A phenylalanine projects from one helix of an ArsR family DNA-binding transcriptional regulator of Methanococcus voltae, at the centre of a nonpolar patch bordered by charged side chains. This protein is the target, and a 77-residue minibinder with three helices is designed to lie across the patch. All structures and binding outcomes described here are computational estimates, and none has been measured.

Target sequence: MLKYEKKVEKKRNDEIKDFGELEVEMCQEHPENQVHIQKAIESLPDNEEISEMANYFTALSEPNRLKILFILKNGEYCPCELSSVLKCTKSALSHQLRILRDKNLIKSRKDGKFVYYSIKDSKICEILEKIIKK

Starting binder sequence: DFSGLSDDERWELFLDLFADAFELYMRFKEARRRGDSRAADAYLAAAAAVMRRSLRAYFGDISERRFRDFMRRLRNS

Co-folded model of the target and the binder:
């Protein structure tokens, strides 16, 4: 019993190094506590949803990205239009658009040789509206 | 305390608290930019407290590890 308790404590400490690490320690055998595992599963909100909320929060915290999102809240825009409104270079805009797309805040569609950007889903618009009303 | 709220009511509470936390976070970013480390620490701590309540309102209890990772991403952005 004491050896198992120390082994569990050591395993937990290794898990604390999770994010940003290239490699973590993994069990070689099946889980040791089925009740503990099931309890953890039942307590999870959707893991992707919480991660998405972190992405939204961090993406919204940069003023130029926030301006892009406020423009896109009103409809679809191409990069030329965005660059003109924001009075920035296409290179600077491309960087911001890539970040927003990688964080799942915007989507694109092609129409011939033009590309148009828009807000990815209505939850983002609801968040933006709450931020504006302040 | 969120007992008795519908899903729509929990979502609205989440949005209200999210917006409050976001305002405090923007004040943190401004204080950090001007070199006011005491104010920056205070704003970030306040943003964290409000954000924890925001996430709890809709998603329920979250692990300390997940919340710590969430806040780390905010602090480094």
């Amino acid at each position: 019993m004491l050896k198992y308790e120390k082994k569990v404590e050591k395993k937990r400490n290794d898990e604390i190094k999770d994010f940003g690490e290239l490699e973590v320690e993994m069990c070689q055998e099946h889980p040791e506590n089925q009740v503990h595992i099931q309890k953890a599963i039942e307590s999870l909100p959707d893991n992707e949803e919480i991660s998405e909320m972190a992405n939204y929060f961090t993406a919204l915290s940069e003023p130029n990205r926030l301006k892009i999102l406020f423009i896109l809240k009103n409809g679809e825009y191409c990069p030329c239009e965005l660059s003109s409104v924001l009075k920035c270079t296409k290179s600077a805009l491309s960087h911001q658009l890539r970040i927003l797309r990688d964080k799942n805040l915007i989507k694109s569609r092609k129409d011939g040789k033009f590309v148009y950007y828009s807000i990815k889903d209505s939850k983002i618009c609801e968040i933006l509206e709450k931020i504006i009303k302040k | 305390d969120f007992s008795g709220l519908s899903d729509d009511e929990r979502w609205e509470l989440f949005l209200d608290l999210f917006a409050d936390a976001f305002e405090l976070y923007m004040r943190f970013k401004e204080a950090r930019r001007r070199g006011d480390s005491r104010a920056a620490d205070a704003y970030l701590a306040a943003a964290a407290a409000v954000m924890r309540r925001s996430l709890r309102a809709y998603f329920g209890d979250i692990s300390e590890r997940r919340f710590r990772d969430f806040m780390r991403r905010l602090r480094n952005s």

The phenylalanine is target Phe57. In the starting model, the binder's first helix runs from this ring to a second target helix bearing Glu126, Ile127, Lys130 and Ile131, while its other helices cover target Ile50, Met53 and Ala54. Each mutant carries one or two replacements in the binder and is compared with the parent, the best design up to that point.

The first mutant changes Phe22 to Asp and Leu55 to Ile. What follows for predicted binding is severe impairment, with no reliable placement on the target. In the parent, Phe22 nestles among target Phe57, Leu60, Ser61 and Ile131, whereas Leu55 only grazes target Met53. Burying a carboxylate in that largely nonpolar hollow is the likelier fault, although the replacements are not tested separately.

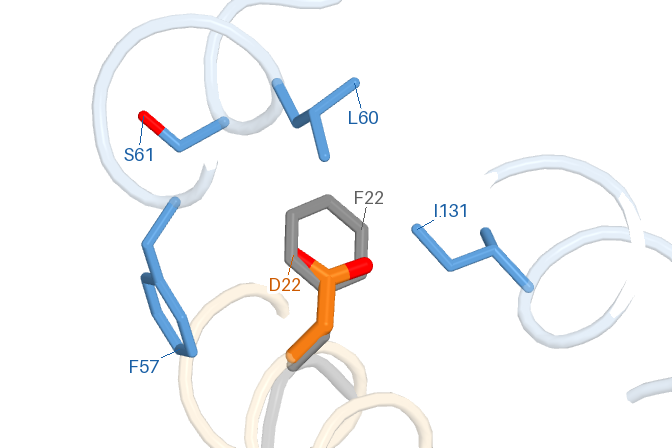
Phe22 to Asp beside target Phe57, Leu60, Ser61 and Ile131, with the old side chain gray, the new one orange and target residues blue. Only one of the repeated predictions is pictured each time, with dashes for its possible hydrogen bonds; some don't hold up in repeat predictions, and the text doesn't count them.

For Arg66 to Gln with Leu74 to Ala, predicted binding is higher. Arg66 makes only glancing contact with the target loop around Pro45, but Gln66 rests against that proline and hydrogen bonds to its backbone and to target Asn47. Ala74 keeps the leucine's contact with target Phe57 and gives up Thr58. Elsewhere, binder Lys29 gains a hydrogen bond to the backbone of target Ser61. A neutral amide plausibly suits the loop's polar groups, though the credit belongs to the pair. Both replacements pass into the new parent.

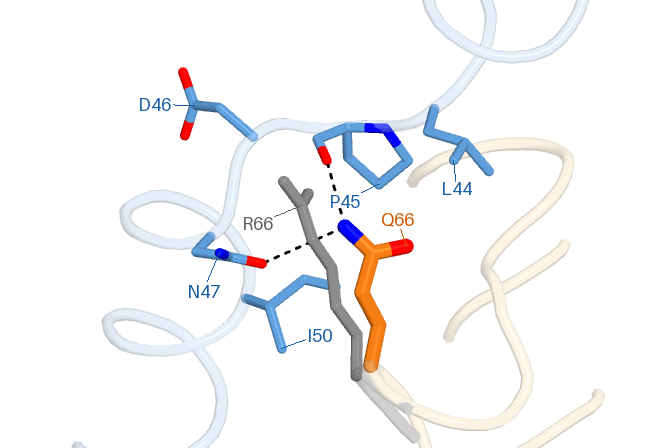
Arg66 to Gln near target Leu44, Pro45, Asp46, Asn47 and Ile50.

With Phe18 to Ser, the calculation calls binding sharply down and finds no dependable complex. The parent's ring lies against target Phe57, Leu60 and Ile127, spanning both helices of the site. Serine is too small and polar to fill this space, so the mutant probably leaves a cavity in the middle of the interface.

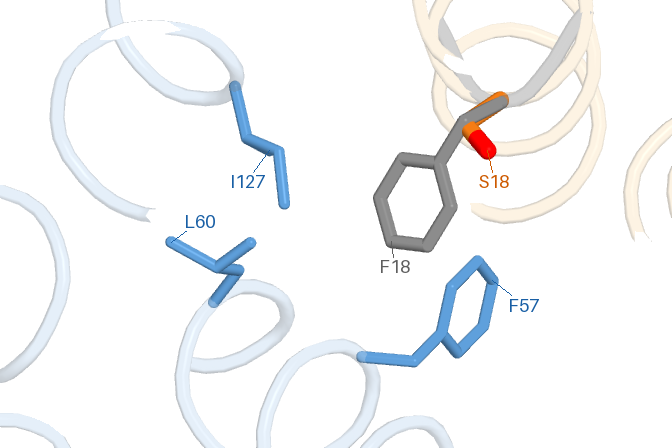
Phe18 to Ser with target Phe57, Leu60 and Ile127.

Leu15 to Glu together with Ala74 to Leu sends predicted binding steeply downward, and the binder's position becomes uncertain. Leu15 covers target Ile127 between Glu126 and Lys130, and Ala74 touches target Phe57. Because the starting design accommodates Leu74, suspicion falls on Glu15, which would put a negative charge over an isoleucine and beside another glutamate.

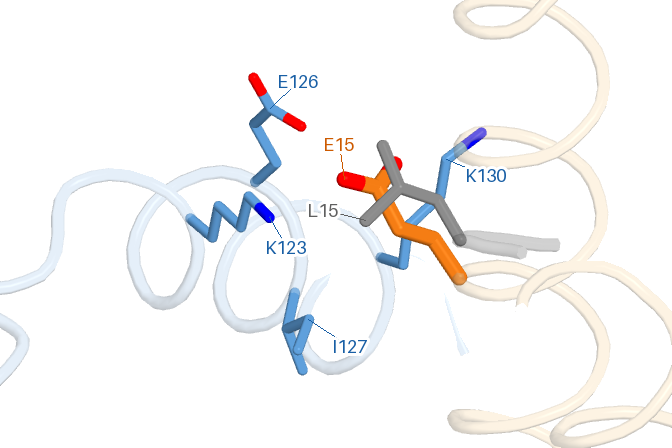
Leu15 to Glu among target Lys123, Glu126, Ile127 and Lys130.

The calculations indicate that Phe70 to Asp disfavors complex formation. The phenylalanine reaches target Ile50, Met53, Ala54 and Phe57, and the aspartate retains only Ala54. The binder shifts, and its Tyr58 and Phe59 also lose contacts. A short, charged side chain appears to be a poor cover for this hydrophobic face.

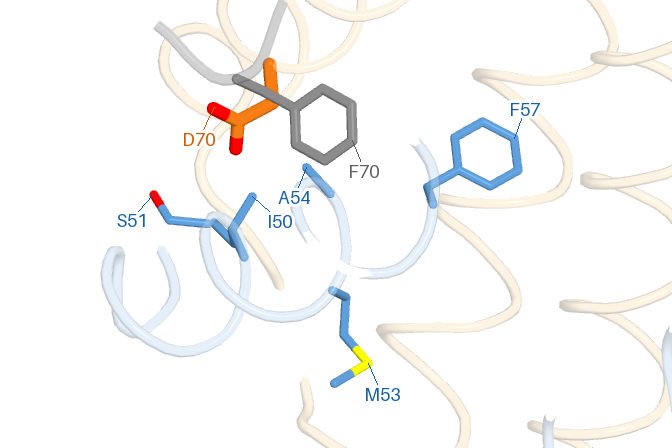
Phe70 to Asp facing target Ile50, Met53, Ala54 and Phe57.

With Leu15 to Ala and Phe18 to Trp, the modelled hold on the target loosens greatly. Ala15 keeps target Lys130 but no longer reaches Glu126 or Ile127. Trp18 preserves the phenylalanine's contacts and adds target Tyr56. The larger ring thus finds room, yet either it fits less comfortably than its contacts suggest or it cannot compensate for the missing leucine.

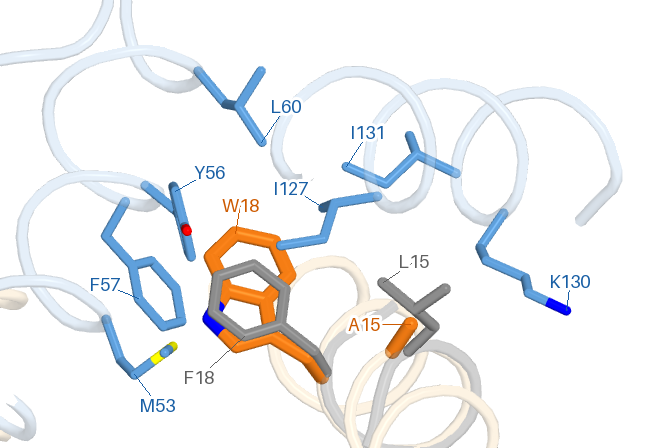
Leu15 to Ala and Phe18 to Trp near target Tyr56, Phe57, Leu60, Ile127 and Lys130.

The binder is next changed by Asp16 to Glu and Phe22 to His, and the predicted consequence is enhancement. Asp16 forms a salt bridge with target Lys130; the longer Glu16 lies along that lysine and pairs with Lys134 as well. His22 gives up target Phe57 and Ser61, stays against Leu60 and Ile131, and hydrogen bonds to the Leu60 backbone. Unlike aspartate, histidine can offer a polar bond while remaining a flat, uncharged ring, which may explain why it is accommodated here. Either replacement could account for the gain, and the parent now carries both.

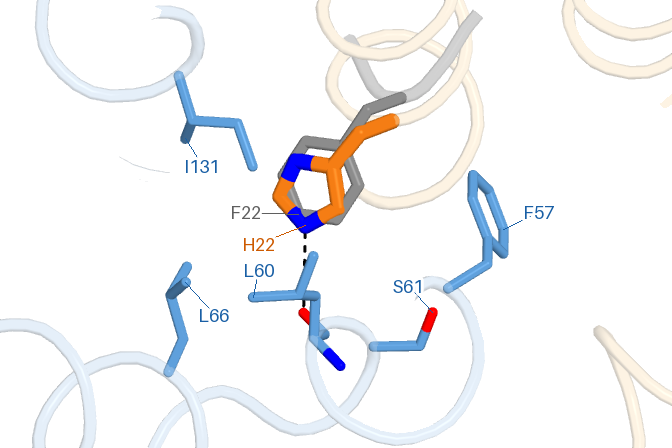
Phe22 to His beside target Phe57, Leu60, Ser61 and Ile131.

For Leu15 to Ala with Ala19 to Leu, computed binding is much lower. Ala15 again loses target Ile127. Leu19, a helical turn away, picks up that isoleucine and keeps target Lys130 and Ile131, but loses Lys134. Binder His22 also parts from Ile131, and Tyr25 from target Ser61. Moving the bulk along the helix seems not to reproduce the original fit, although crowding at position 19 could contribute too.

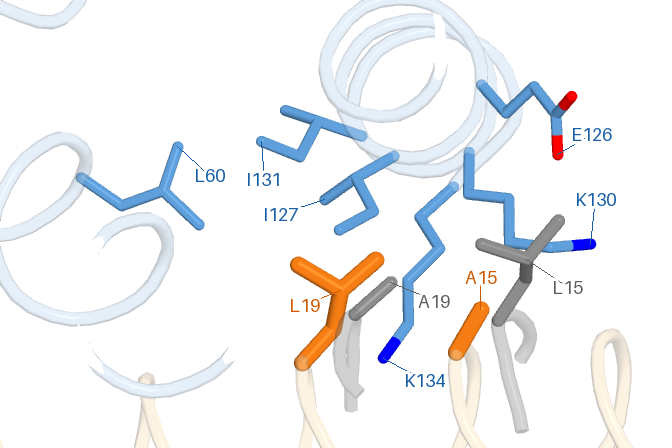
Leu15 to Ala and Ala19 to Leu near target Ile127, Lys130, Ile131 and Lys134.

The prediction for Leu15 to Tyr with Phe18 to Trp is that binding is far down, and no credible arrangement of the complex emerges. In the parent, both positions meet target Ile127, with Leu15 also touching Lys130 and Phe18 touching Phe57. Enlarging both probably overfills their shared space, since Trp18 can still be placed when position 15 is alanine.

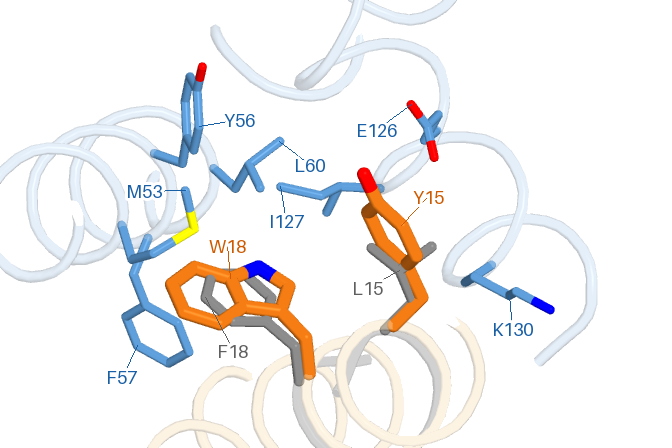
Leu15 to Tyr and Phe18 to Trp near target Phe57, Leu60, Ile127 and Lys130.

Under Glu16 to Gly and Phe18 to Val, the expected direction of binding is strongly downward, and the model cannot settle the binder on the target. Glycine forfeits the salt bridges to target Lys130 and Lys134 and tends to destabilize helices. Valine is nonpolar but probably too short to span target Phe57 and Ile127 as the ring does. Any of these defects might suffice.

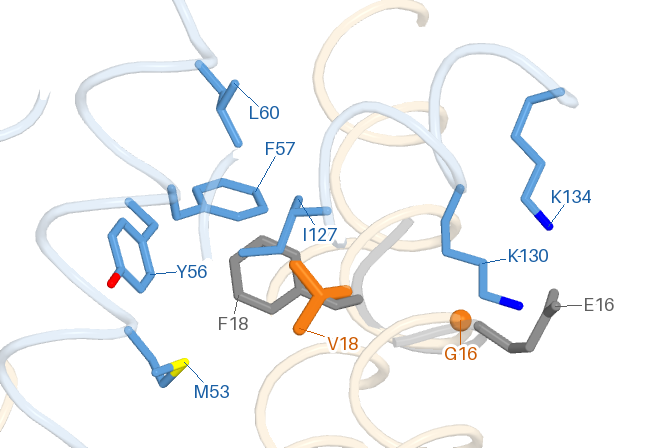
Glu16 to Gly and Phe18 to Val near target Phe57, Ile127, Lys130 and Lys134.

According to the calculations, Asp69 to Pro heavily disfavors the complex. Asp69 lies near the like charge of target Asp46, so removing it might seem helpful. Pro69, however, makes no lasting contact, the binder shifts, and its Arg73 loses a backbone hydrogen bond to target Thr58. Proline lacks the amide hydrogen that a helix needs, and distortion of the third helix probably outweighs any electrostatic relief.

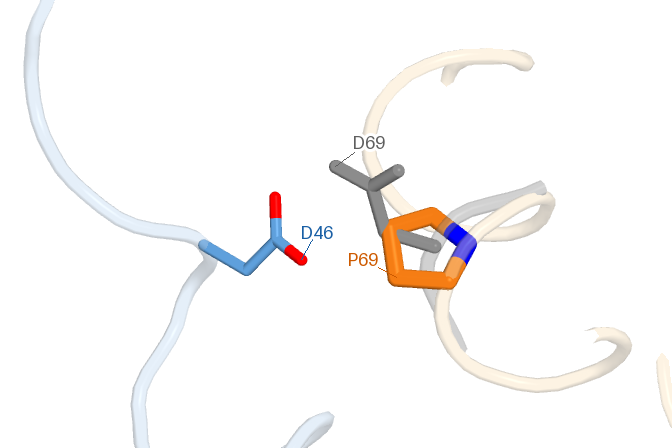
Asp69 to Pro near target Asp46.

With Leu15 to Trp and Phe18 to Leu, the binder's predicted grip slackens drastically, leaving its placement unresolved. The parent has the aliphatic side chain between target Ile127 and Lys130 and the aromatic one between Ile127 and Phe57. The mutant reverses this order while staying hydrophobic, which suggests that shape matters at these positions as well as nonpolar character.

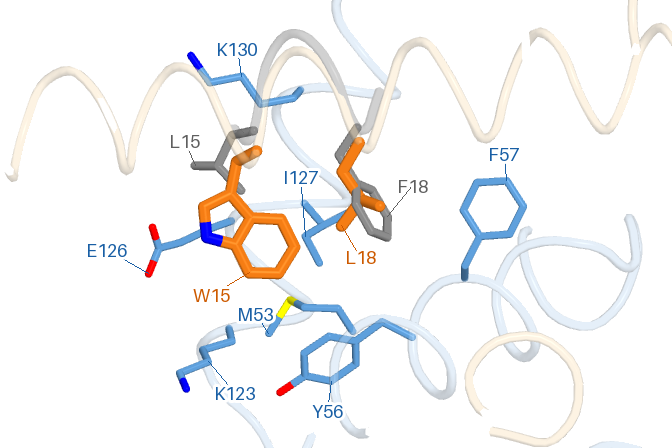
Leu15 to Trp and Phe18 to Leu near target Phe57, Glu126, Ile127 and Lys130.

Changing the binder's Leu44 to Phe brings an enhancement of predicted binding. Neither side chain at this position in the second helix makes sustained contact with the target, so direct contacts do not explain the gain. Further along the binder, Ile62 meets target Ile50, Ser63 meets target Ile41, and the Glu64 backbone hydrogen bonds to target Glu42, while Asp69 no longer sits close to target Asp46. Altered packing within the binder may reposition this segment. Phe44 is retained in the parent.

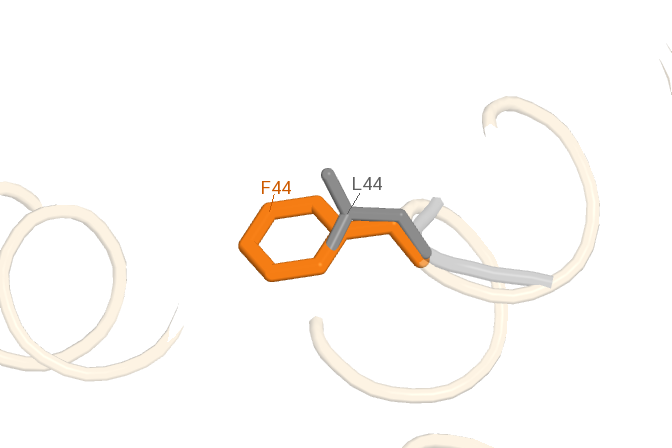
Leu44 to Phe in the binder, with no target residue near enough to be drawn.

For Tyr58 to Phe with Arg73 to Asp, computed binding is essentially steady, and the parent is kept. Position 58 has no persistent target contact with either ring. Arg73 only brushes target Ala54 and Thr58, and Asp73 does not engage them. A few peripheral contacts change, but neither the hydroxyl nor the positive charge appears to contribute much.

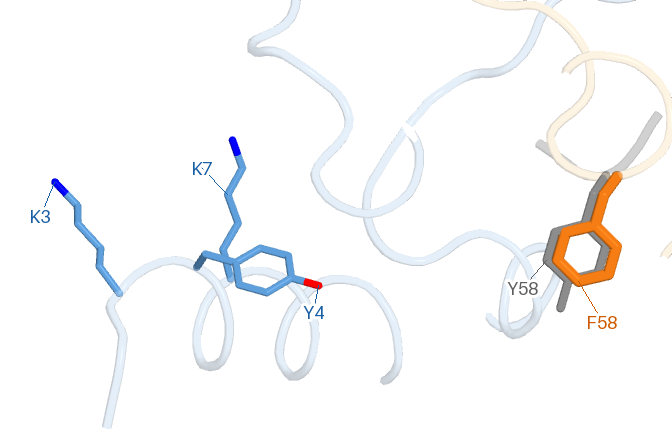
Tyr58 to Phe with target Lys3, Tyr4 and Lys7.

The call for Glu16 to Leu with Tyr25 to Arg is that predicted binding falls a long way, with no trustworthy docked structure. Leucine cannot maintain the glutamate's salt bridge to target Lys130. Arginine substitutes a flexible, charged chain for a ring that leans on target Phe57 and Ser61. Both losses are plausible causes, and this mutant cannot distinguish them.

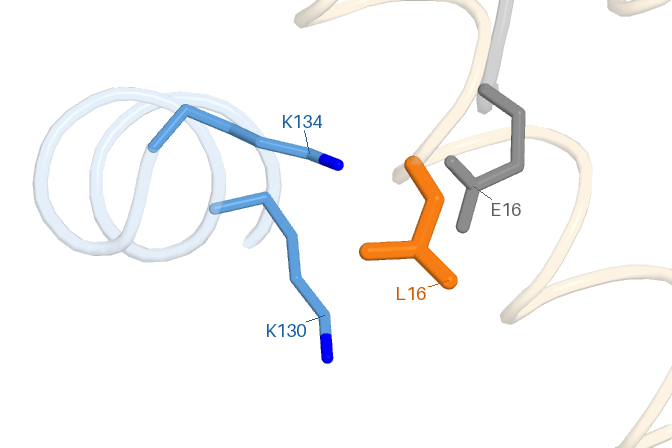
Glu16 to Leu near target Lys130 and Lys134.

Gln66 to Met combined with Ser77 to Tyr moves expected binding markedly downward. In the current parent, Gln66 hydrogen bonds to target Ser51 and the Asn47 backbone and touches Asp46 and Ile50; methionine keeps only Ile50. Tyr77 stays against target Thr58 but lacks the serine's hydrogen bond to Ser61. The binder shifts, and its Ser63 leaves target Ile41 and Glu42. The lost hydrogen bonds may help to fix the third helix in place.

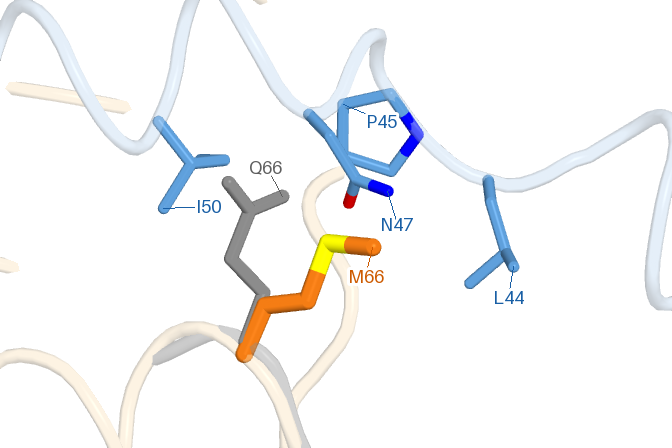
Gln66 to Met near target Leu44, Pro45, Asn47 and Ile50.

The calculations find Arg10 to Lys with Glu23 to Val to be about neutral toward complex formation, so neither is adopted. Binder Arg10 scarcely reaches the target's Lys10, and its replacement has no regular partner. Glu23 just skirts target Lys134, against which Val23 comes to rest. Both positions lie at the rim, where exposure to solvent probably makes such exchanges inexpensive.

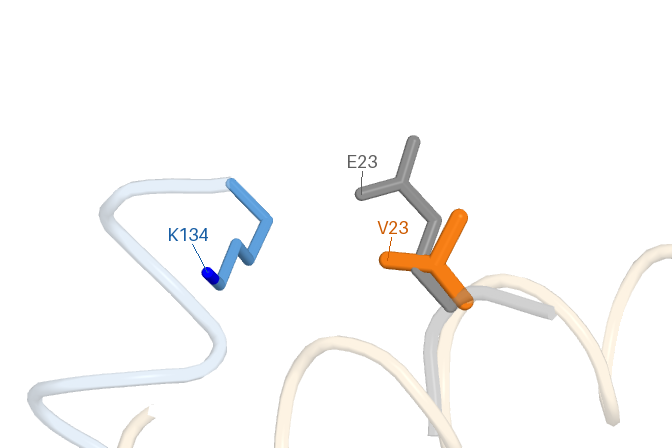
Glu23 to Val beside target Lys134.

With Leu15 to Phe, the predicted hold loosens severely and no convincing bound position is found. The leucine fits against target Glu126, Ile127 and Lys130, where a broad, rigid ring apparently cannot substitute. As a lone replacement, this shows the sensitivity of position 15 directly, and it agrees with the paired mutants carrying Glu, Ala, Tyr or Trp there.

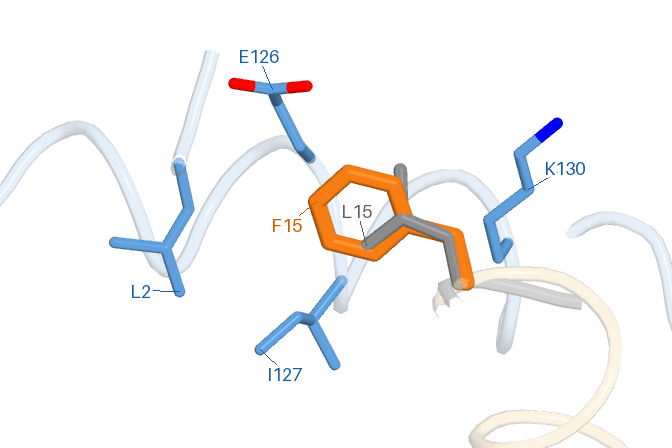
Leu15 to Phe among target Glu126, Ile127 and Lys130.

The best design overall is the parent established by Leu44 to Phe, which also carries Asp16 to Glu, Phe22 to His, Arg66 to Gln and Leu74 to Ala. Its interface is modelled with confidence, and its predicted binding is far better than that of the starting design.

Final binder sequence: DFSGLSDDERWELFLELFADAHELYMRFKEARRRGDSRAADAYFAAAAAVMRRSLRAYFGDISERQFRDFMRRARNS

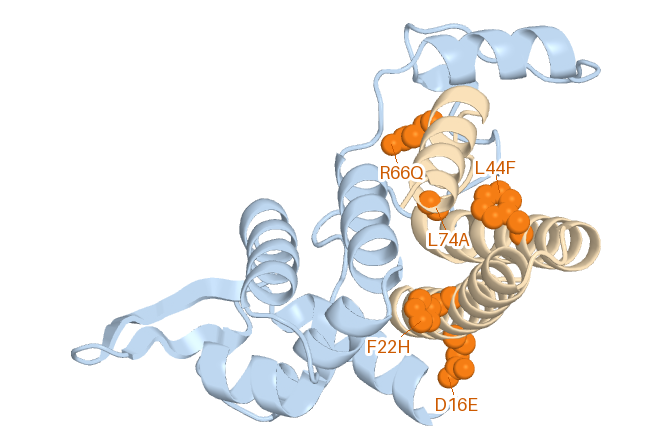
The final complex, with the target pale blue, the binder pale orange and the side chains that differ from the start shown as orange spheres.

For this target, the predictions favor a closely fitted hydrophobic centre. Binder Leu15 covers target Ile127, Phe18 spans that isoleucine and target Phe57, and Phe70 covers the face from target Ile50 to Phe57. These positions have the firmest support, because single replacements at each reduce predicted binding. Evidence from paired replacements is also consistent with keeping a small residue at binder position 19 and an aromatic ring at 25.

Around this centre, the models favor polar groups with specific partners: an acid at binder position 16 for target Lys130, a histidine at 22 for the target Leu60 backbone, and a glutamine at 66 for target Asn47 and Ser51. Alanine suffices at binder position 74, phenylalanine at 44 seems to help indirectly, and positions 10, 23, 58 and 73 tolerate the exchanges tried. The predictions argue against carboxylates on the nonpolar patch, side chains smaller or bulkier than leucine at position 15, loss of the ring at 18 or 70, and proline within the third helix.